Student: What is the target?

Tutor: Ferrous iron transporter C from Rouxiella aceris. The antibody Fv sits mainly on a helix near its N-terminus and the following loop.

Student: Here is the target sequence: MANPCSLTDVRDQLAFAGVSNARELSHKLQASEPLVQAMLERLVLMQKAEQVQQPVTLSGQCKTCLQGKKCQSVPYYRLRDQSNV

And the starting Fv: VH: EVQLQESGPSLVKPSQTLSLTCSVTGDSVSKHLLSWIRKFPGNKLEYMGYISESGRASYHPSLKSRISITRDTSKNQYYLQLNSVTTEDTATYYCARIFDHYWGQGTSVTVSS VL: DIVLTQSPATLSVTPGDSVSLSCRASQSVLIYLHWYQQKSHESPRLLIKYASERVSGIPSRFSGSGSGTDFTLSINSVETEDFGMYFCQQRYSSESTFGGGTKLEIK

The predicted pose of the binder on its target:
């Protein structure tokens, strides 16, 4: 039986999407969002991932924002280039 | 400069196994998600699957029972194996790192008796 | 599978014309829609990622817009080197799919 969410699961899904956040990845992995967020943060500490700016397209999506809720920036992540020096 | 190049047979008989190699130069196969894509006659593209940096593969469900993607980091190569081929598997096969602009030139495979 | 429907199937234009190519998804793919160009006897080349982000080195005459289900690739002032096939791809679902393509050809 596979662990419902491992560091490898999160890393592979992030590589496939290119850039993503904990909510999107938790939906795809059927895992808790706080767990996925913690795993993304761990990947950043291990220097395997990095936090990036929210994609510009998503920044322009807040046409019907509720006050104080929808237009909040959420952390987005991508994998680091392992060849980087 | 990163380069990918497909190699393998151009003709395979029905029911046999198609085996293709992607040779990578300029970077390591273990550092990136590496994909196989094919283009059918009539310009339809199909994403077949990938092997991730961890060495774990993921496949399109329609191919899952007969596809395998593996790699050999010492040779800097990764592989496609497609079992039990039919004429419907006739296509140009590409290896790719899609988000980095690195695609092989493609290799044409015909499945015919 | 998420079906991507590209229209028109063929666009015949004169260099200098501006064109728009459509890609419509059968269900929302959010921003995870990417555009490729494929010229005769070449491999696909990524033009636009995440619906609207131009890849480095791609001329500014290419732009993308849209989100959810309706996406557009625009080419402002088509050049002779732009003729060829254009494909959209979604990487929202684990079963990535491509559109059927639009052929951009000289009138």
């Amino acid at each position: 039986m596979a662990n419902p969410c491992s560091l490898t699961d999160v890393r592979d899904q992030l590589a496939f999407a290119g850039v993503s956040n904990a909510r999107e990845l938790s939906h795809k992995l059927q895992a808790s969002e706080p767990l996925v967020q913690a795993m993304l943060e761990r990947l950043v500490l291990m220097q395997k991932a990095e936090q990036v700016q929210q994609p510009v397209t998503l920044s322009g999506q807040c046409k019907t924002c509720l006050q104080g809720k929808k237009c909040q920036s959420v952390p987005y992540y991508r994998l680091r280039d392992q060849s980087n020096v | 400069e990163v380069q990918l190049q497909e190699s393998g047979p151009s003709l395979v008989k029905p029911s046999q196994t198609l085996s293709l190699t992607c040779s990578v130069t300029g970077d390591s196969v273990s550092k990136h998600l590496l994909s196989w894509i094919r283009k059918f006659p009539g310009n339809k593209l199909e994403y077949m699957g990938y092997i991730s940096e961890s060495g774990r593969a993921s496949y399109h469900p329609s191919l899952k029972s007969r596809i395998s993607i593996t790699r050999d980091t010492s040779k800097n190569q990764y592989y496609l194996q497609l079992n039990s081929v039919t004429t419907e598997d006739t296509a140009t096969y590409y290896c790719a790192r899609i988000f980095d602009h690195y695609w092989g030139q493609g290799t044409s495979v015909t499945v015919s008796s | 599978d998420i079906v991507l429907t590209q229209s028109p199937a063929t666009l015949s234009v004169t260099p200098g014309d501006s064109v728009s190519l459509s890609c419509r998804a059968s269900q929302s793919v959010l921003i995870y829609l990417h555009w490729y160009q494929q010229k005769s006897h070449e491999s696909p080349r990524l033009l636009i990622k995440y619906a609207s982000e131009r890849v480095s080195g791609i001329p500014s005459r290419f732009s993308g817009s849209g989100s959810g289900t309706d996406f557009t690739l625009s080419i402002n002032s088509v050049e002779t080197e732009d003729f060829g096939m254009y494909f959209c791809q979604q990487r929202y679902s684990s079963e990535s799919t491509f559109g059927g393509g639009t052929k951009l050809e000289i009138k």

How should I read the results?

Tutor: Structures and changes in binding are all computed, not measured. Numbering is sequential along each chain. Antibody residues carry a heavy-chain or light-chain label; the rest, such as helix residues D12 and F16, are the target's. Each step is compared with the best design so far.

Student: What do heavy-chain S30T and F99L do with light-chain R91G?

Tutor: The variant is predicted to bind far more weakly, with no reliable pose. Heavy-chain S30 has no stable contact, but heavy-chain F99 rests on A17 and G18, and light-chain R91 lies against F16 and hydrogen-bonds to its backbone. Glycine cannot replace that side chain, a possible cause.

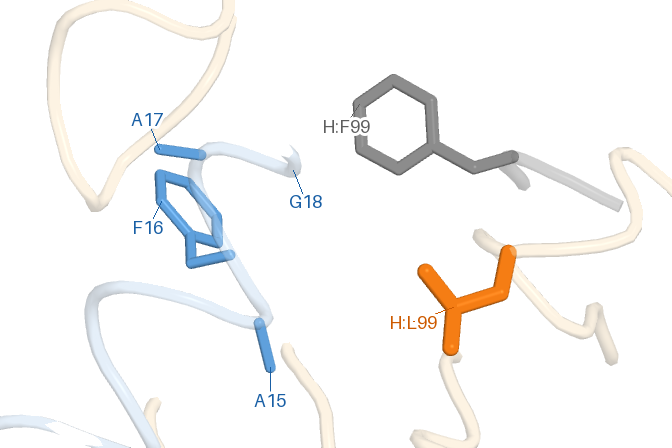
Heavy-chain F99L overlaid on the earlier pose near target A15 to G18, with the old side chain gray, the new orange and target residues blue. Dashes in these pictures mark polar contacts in a single prediction; the description keeps to bonds found in a majority of the models.

Student: And heavy-chain R56S with light-chain L30H and Y50N?

Tutor: They are expected to hurt badly. Heavy-chain S56 loses arginine's salt bridges to D9 and D12. Light-chain N50 still touches V19 but lacks tyrosine's hydrogen bonds to the A17 and V19 backbone. Light-chain position 30 only grazes E24 either way. The pose shifts, and either loss could be responsible.

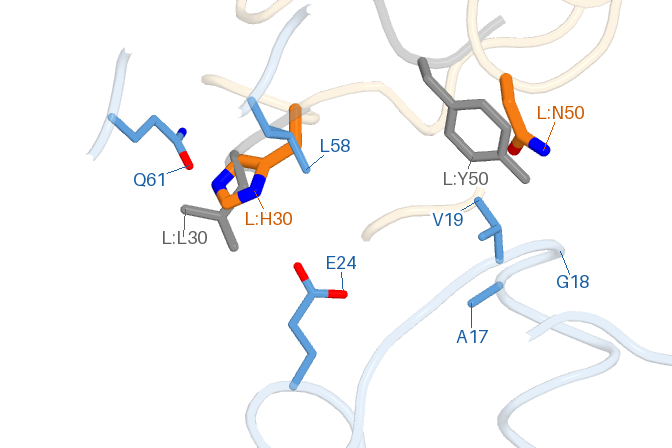
Light-chain Y50N and L30H with target A17, G18, V19 and E24.

Student: What about heavy-chain E53Y and light-chain Y32F?

Tutor: Predicted binding is much weaker, and the pose is uncertain. Heavy-chain E53 sits unfavorably near the like-charged D12, while light-chain Y32 hydrogen-bonds to E24 and the V19 backbone. Phenylalanine lacks the hydroxyl, which may outweigh any relief of repulsion.

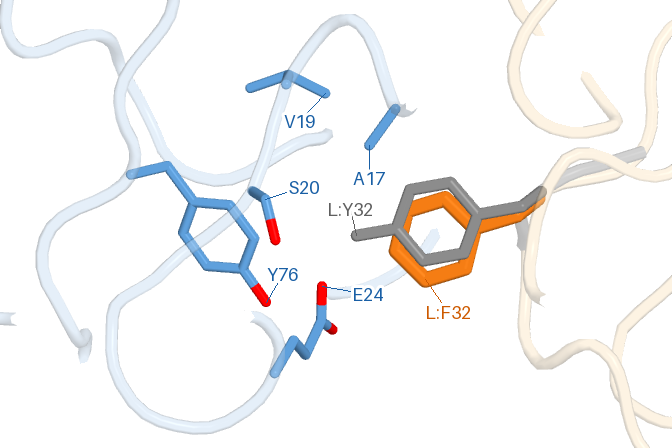
Light-chain Y32F overlaid on the earlier pose near target V19, S20 and E24.

Student: Suppose we take heavy-chain E53L and light-chain L30G?

Tutor: This pair is predicted to bind more tightly and is carried forward. Heavy-chain L53 removes the negative charge near D12 and packs against R11 and L79, while heavy-chain S54 gains a backbone hydrogen bond to D12. Light-chain G30 gives up only a faint touch on E24. Trading repulsion for packing is the likely benefit, though neither mutation appears alone.

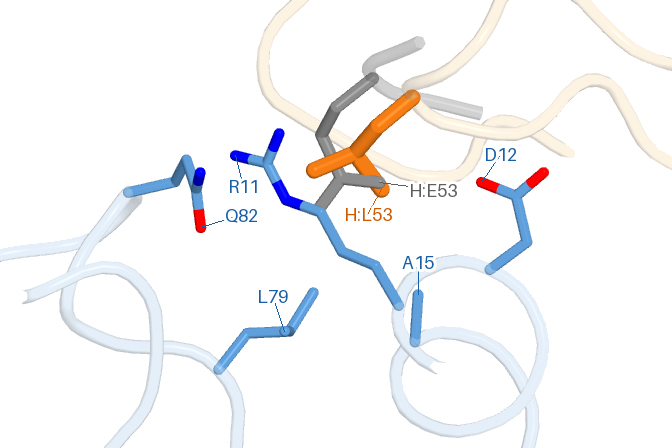
Heavy-chain E53L with target R11, D12 and L79.

Student: How do light-chain I31V and R91Y fare?

Tutor: They are expected to hurt greatly, leaving no dependable pose. Valine shortens light-chain I31, which contacts P55, T57 and L58. Tyrosine is bulky, but may be unable to reproduce light-chain R91's hydrogen bond to the F16 backbone.

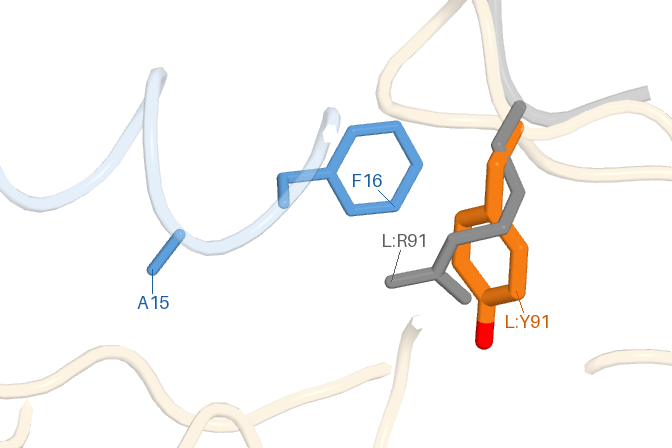
Light-chain R91Y overlaid on the earlier pose near target A15 and F16.

Student: Next, heavy-chain L33R and R56K with light-chain A51F?

Tutor: Binding is predicted to be far weaker, with no convincing placement. Heavy-chain L33 covers A15 and F16, a nonpolar patch probably ill suited to arginine. Lysine keeps the charge heavy-chain R56 uses to pair with D9, and light-chain A51 only brushes T57, though phenylalanine needs much more room.

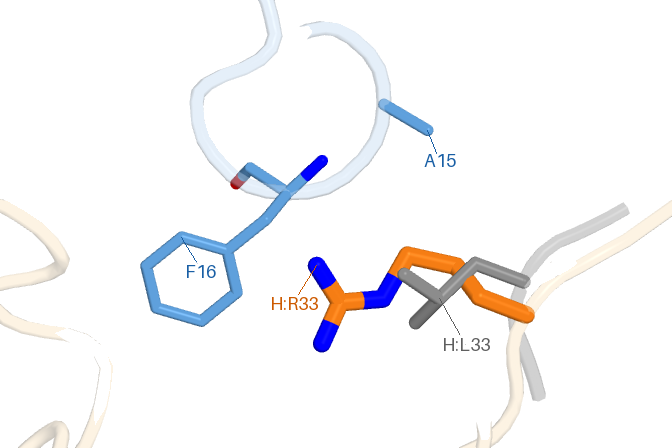
Heavy-chain L33R beside target A15 and F16.

Student: What happens with heavy-chain S52L and light-chain S94D?

Tutor: The expected harm is large. Heavy-chain L52 still meets D12 but loses serine's hydrogen bond, and heavy-chain L53 comes away from L79. Light-chain D94 skims Q13 and F16. Crowding by leucine or a poorly placed charge could explain it.

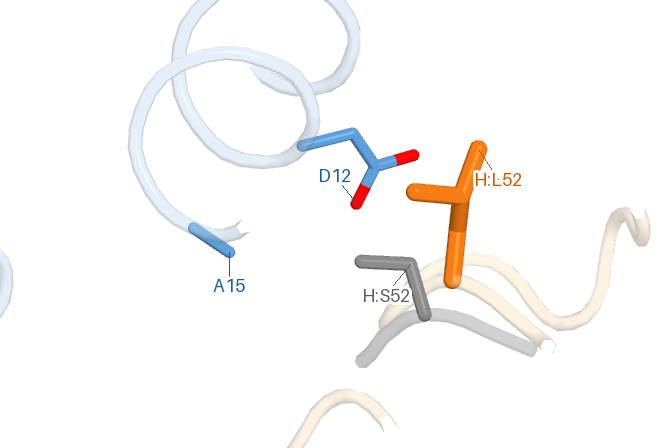
Heavy-chain S52L beside target D12 and A15.

Student: And heavy-chain S52D and S54D with light-chain Y32A?

Tutor: These are predicted to bind much more weakly, without a trustworthy pose. Both heavy-chain serines hydrogen-bond to D12, which would probably repel aspartates. Alanine also removes the ring and hydroxyl that light-chain Y32 offers E24 and V19.

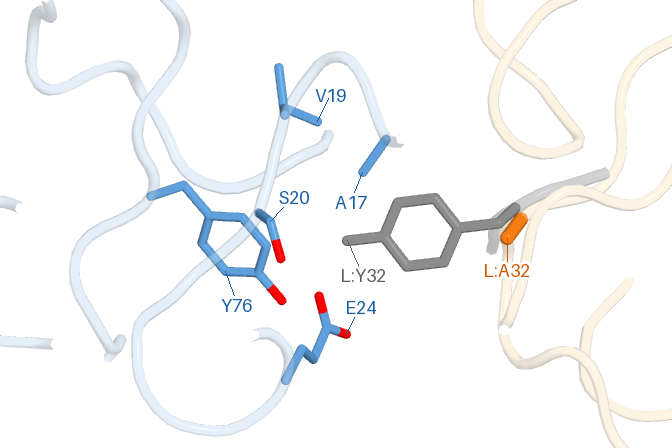
Light-chain Y32A overlaid on the earlier pose near target V19, S20 and E24.

Student: What of heavy-chain S52A with light-chain A51I and S94N?

Tutor: They are expected to help, giving a new best design so far. Heavy-chain A52 fits against D12 without a hydrogen bond, so small size may matter more here than the hydroxyl. Light-chain N94 hydrogen-bonds to Q13, and light-chain Y32 adds packing on A17 and a hydrogen bond to S20. Light-chain I51 has no lasting contact. The credit belongs to the set.

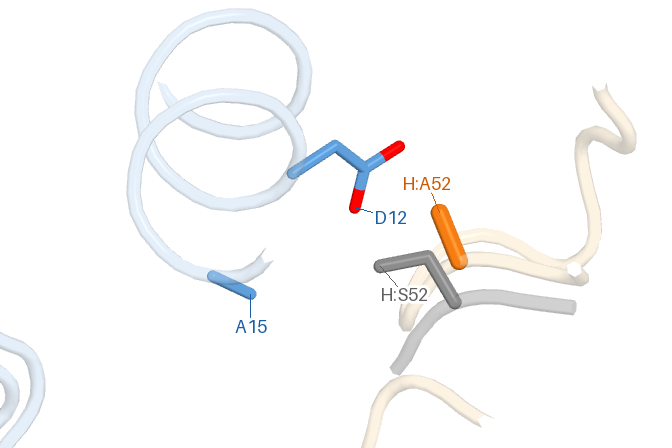
Heavy-chain S52A beside target D12 and A15.

Student: How about heavy-chain K31Q with light-chain Y32I and R91Y?

Tutor: Predicted binding drops sharply, and no pose is credible. Heavy-chain K31 leans on Q82, but the light-chain mutations look costlier: isoleucine cannot make tyrosine's hydrogen bonds to V19, S20 and E24, and the arginine holding F16 is gone again.

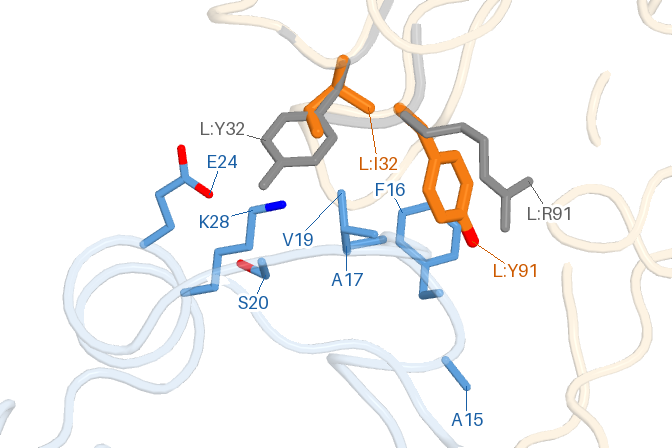
Light-chain Y32I and R91Y overlaid on the earlier pose near target F16, V19, S20 and E24.

Student: Then light-chain S93F and S96T?

Tutor: The pair is predicted to bind more weakly. Both serines just brush F16. Light-chain F93 gains only a glancing contact with K28, and light-chain T96 loses touch. Heavy-chain Y47 leaves F16, and light-chain Y32 loses A17 and S20, so the added bulk may disturb the surrounding fit.

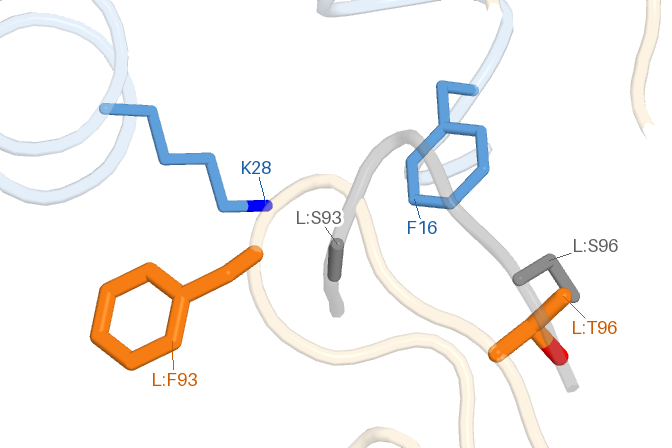
Light-chain S93F and S96T with target F16 and K28.

Student: What comes of heavy-chain R56K and F99L with light-chain S93T?

Tutor: Predicted binding is about the same, so they are not kept. Heavy-chain K56 preserves the D9 salt bridge, heavy-chain L99 touches A17 and G18 more lightly, and light-chain T93 still grazes F16. Heavy-chain H32 picks up Q82. This tolerance points suspicion at the partners of heavy-chain F99L and R56K in earlier steps.

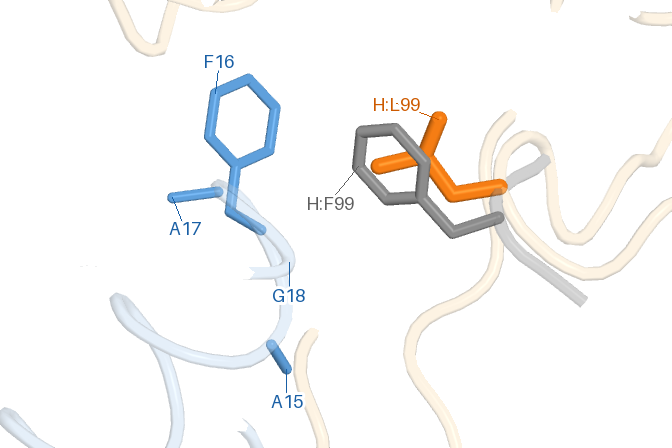
Heavy-chain F99L near target A15 to G18.

Student: And heavy-chain Y50I and S54R with light-chain N94F?

Tutor: They are expected to hurt severely. Heavy-chain R54 reaches T8 and forms a salt bridge with D9, but loses serine's side-chain hydrogen bond to D12. Heavy-chain I50 stays on F16, while light-chain F94 trades the Q13 bond for F16 packing. The pose is different, so these attractive contacts may come at the expense of the earlier fit.

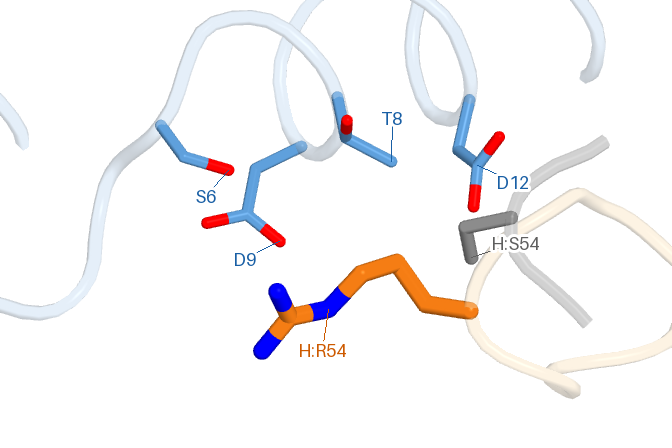
Heavy-chain S54R with target T8, D9 and D12.

Student: What about heavy-chain I98G and light-chain Y92H?

Tutor: No real change is predicted, and neither is adopted. Heavy-chain position 98 stays off the target. Light-chain H92 keeps the hydrogen bond to K28, which uses the antibody's backbone and so need not depend on tyrosine. Added contacts from heavy-chain K31 and H32 to Q82 bring no evident gain.

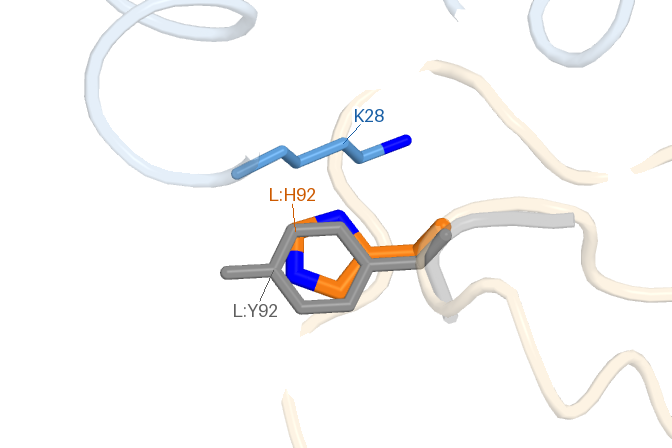
Light-chain Y92H beside target K28.

Student: How do heavy-chain G26D and D27N do?

Tutor: They are expected to be neutral and are left out. Heavy-chain position 26 makes no stable contact either way, and heavy-chain N27 loses aspartate's contact with S83, which seems dispensable.

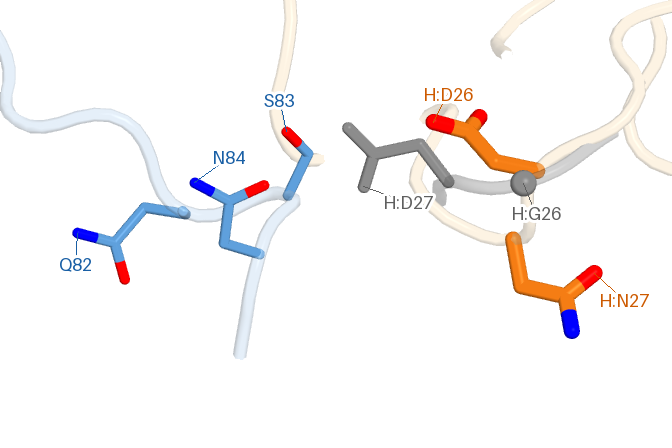
Heavy-chain G26D and D27N near target Q82, S83 and N84.

Student: And heavy-chain V29I with F99L?

Tutor: Predicted binding holds level, so the best design so far stands. Heavy-chain position 29 stays clear of the target, and heavy-chain L99 again only skims F16, A17 and G18. The aromatic ring appears optional.

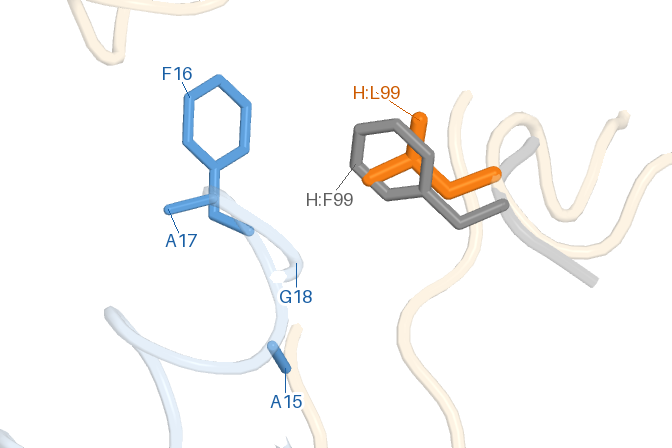
Heavy-chain F99L beside target F16, A17 and G18.

Student: Which design is best overall?

Tutor: The one with heavy-chain S52A and E53L and light-chain L30G, A51I and S94N. It is predicted to bind far more tightly than the start, with a confidently modelled interface.

Its sequence is: VH: EVQLQESGPSLVKPSQTLSLTCSVTGDSVSKHLLSWIRKFPGNKLEYMGYIALSGRASYHPSLKSRISITRDTSKNQYYLQLNSVTTEDTATYYCARIFDHYWGQGTSVTVSS VL: DIVLTQSPATLSVTPGDSVSLSCRASQSVGIYLHWYQQKSHESPRLLIKYISERVSGIPSRFSGSGSGTDFTLSINSVETEDFGMYFCQQRYSNESTFGGGTKLEIK

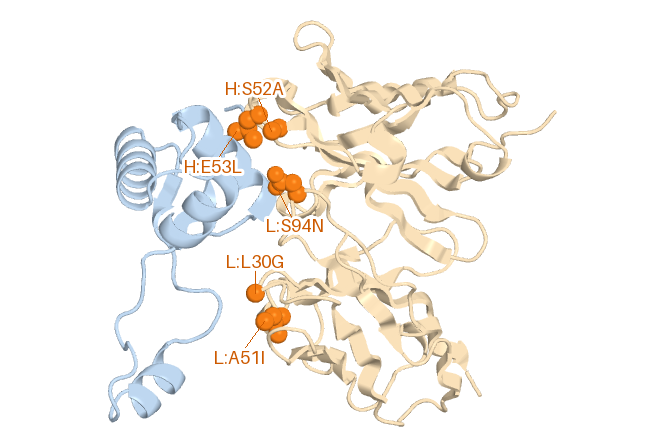
The final complex, with the target pale blue, the antibody pale orange and side chains differing from the start as orange spheres.

Student: So what does this target want from a binder?

Tutor: The predictions favor enclosing F16 with heavy-chain L33, Y47 and Y50 and light-chain R91, which also bonds to its backbone. They favor tyrosines at light-chain 32 and 50, offering hydrogen bonds to the stretch from A17 to E24.

Around D9 and D12, they favor a small residue at heavy-chain 52, leucine at 53, serine at 54 and a positive charge at 56. A neutral polar side chain at light-chain 94 suits Q13.

They argue against acids near D12, a charge against A15 and F16, bulk at heavy-chain 52 or light-chain 93, and replacing light-chain Y32 or R91. Because the mutations come in groups, each of these preferences remains an inference.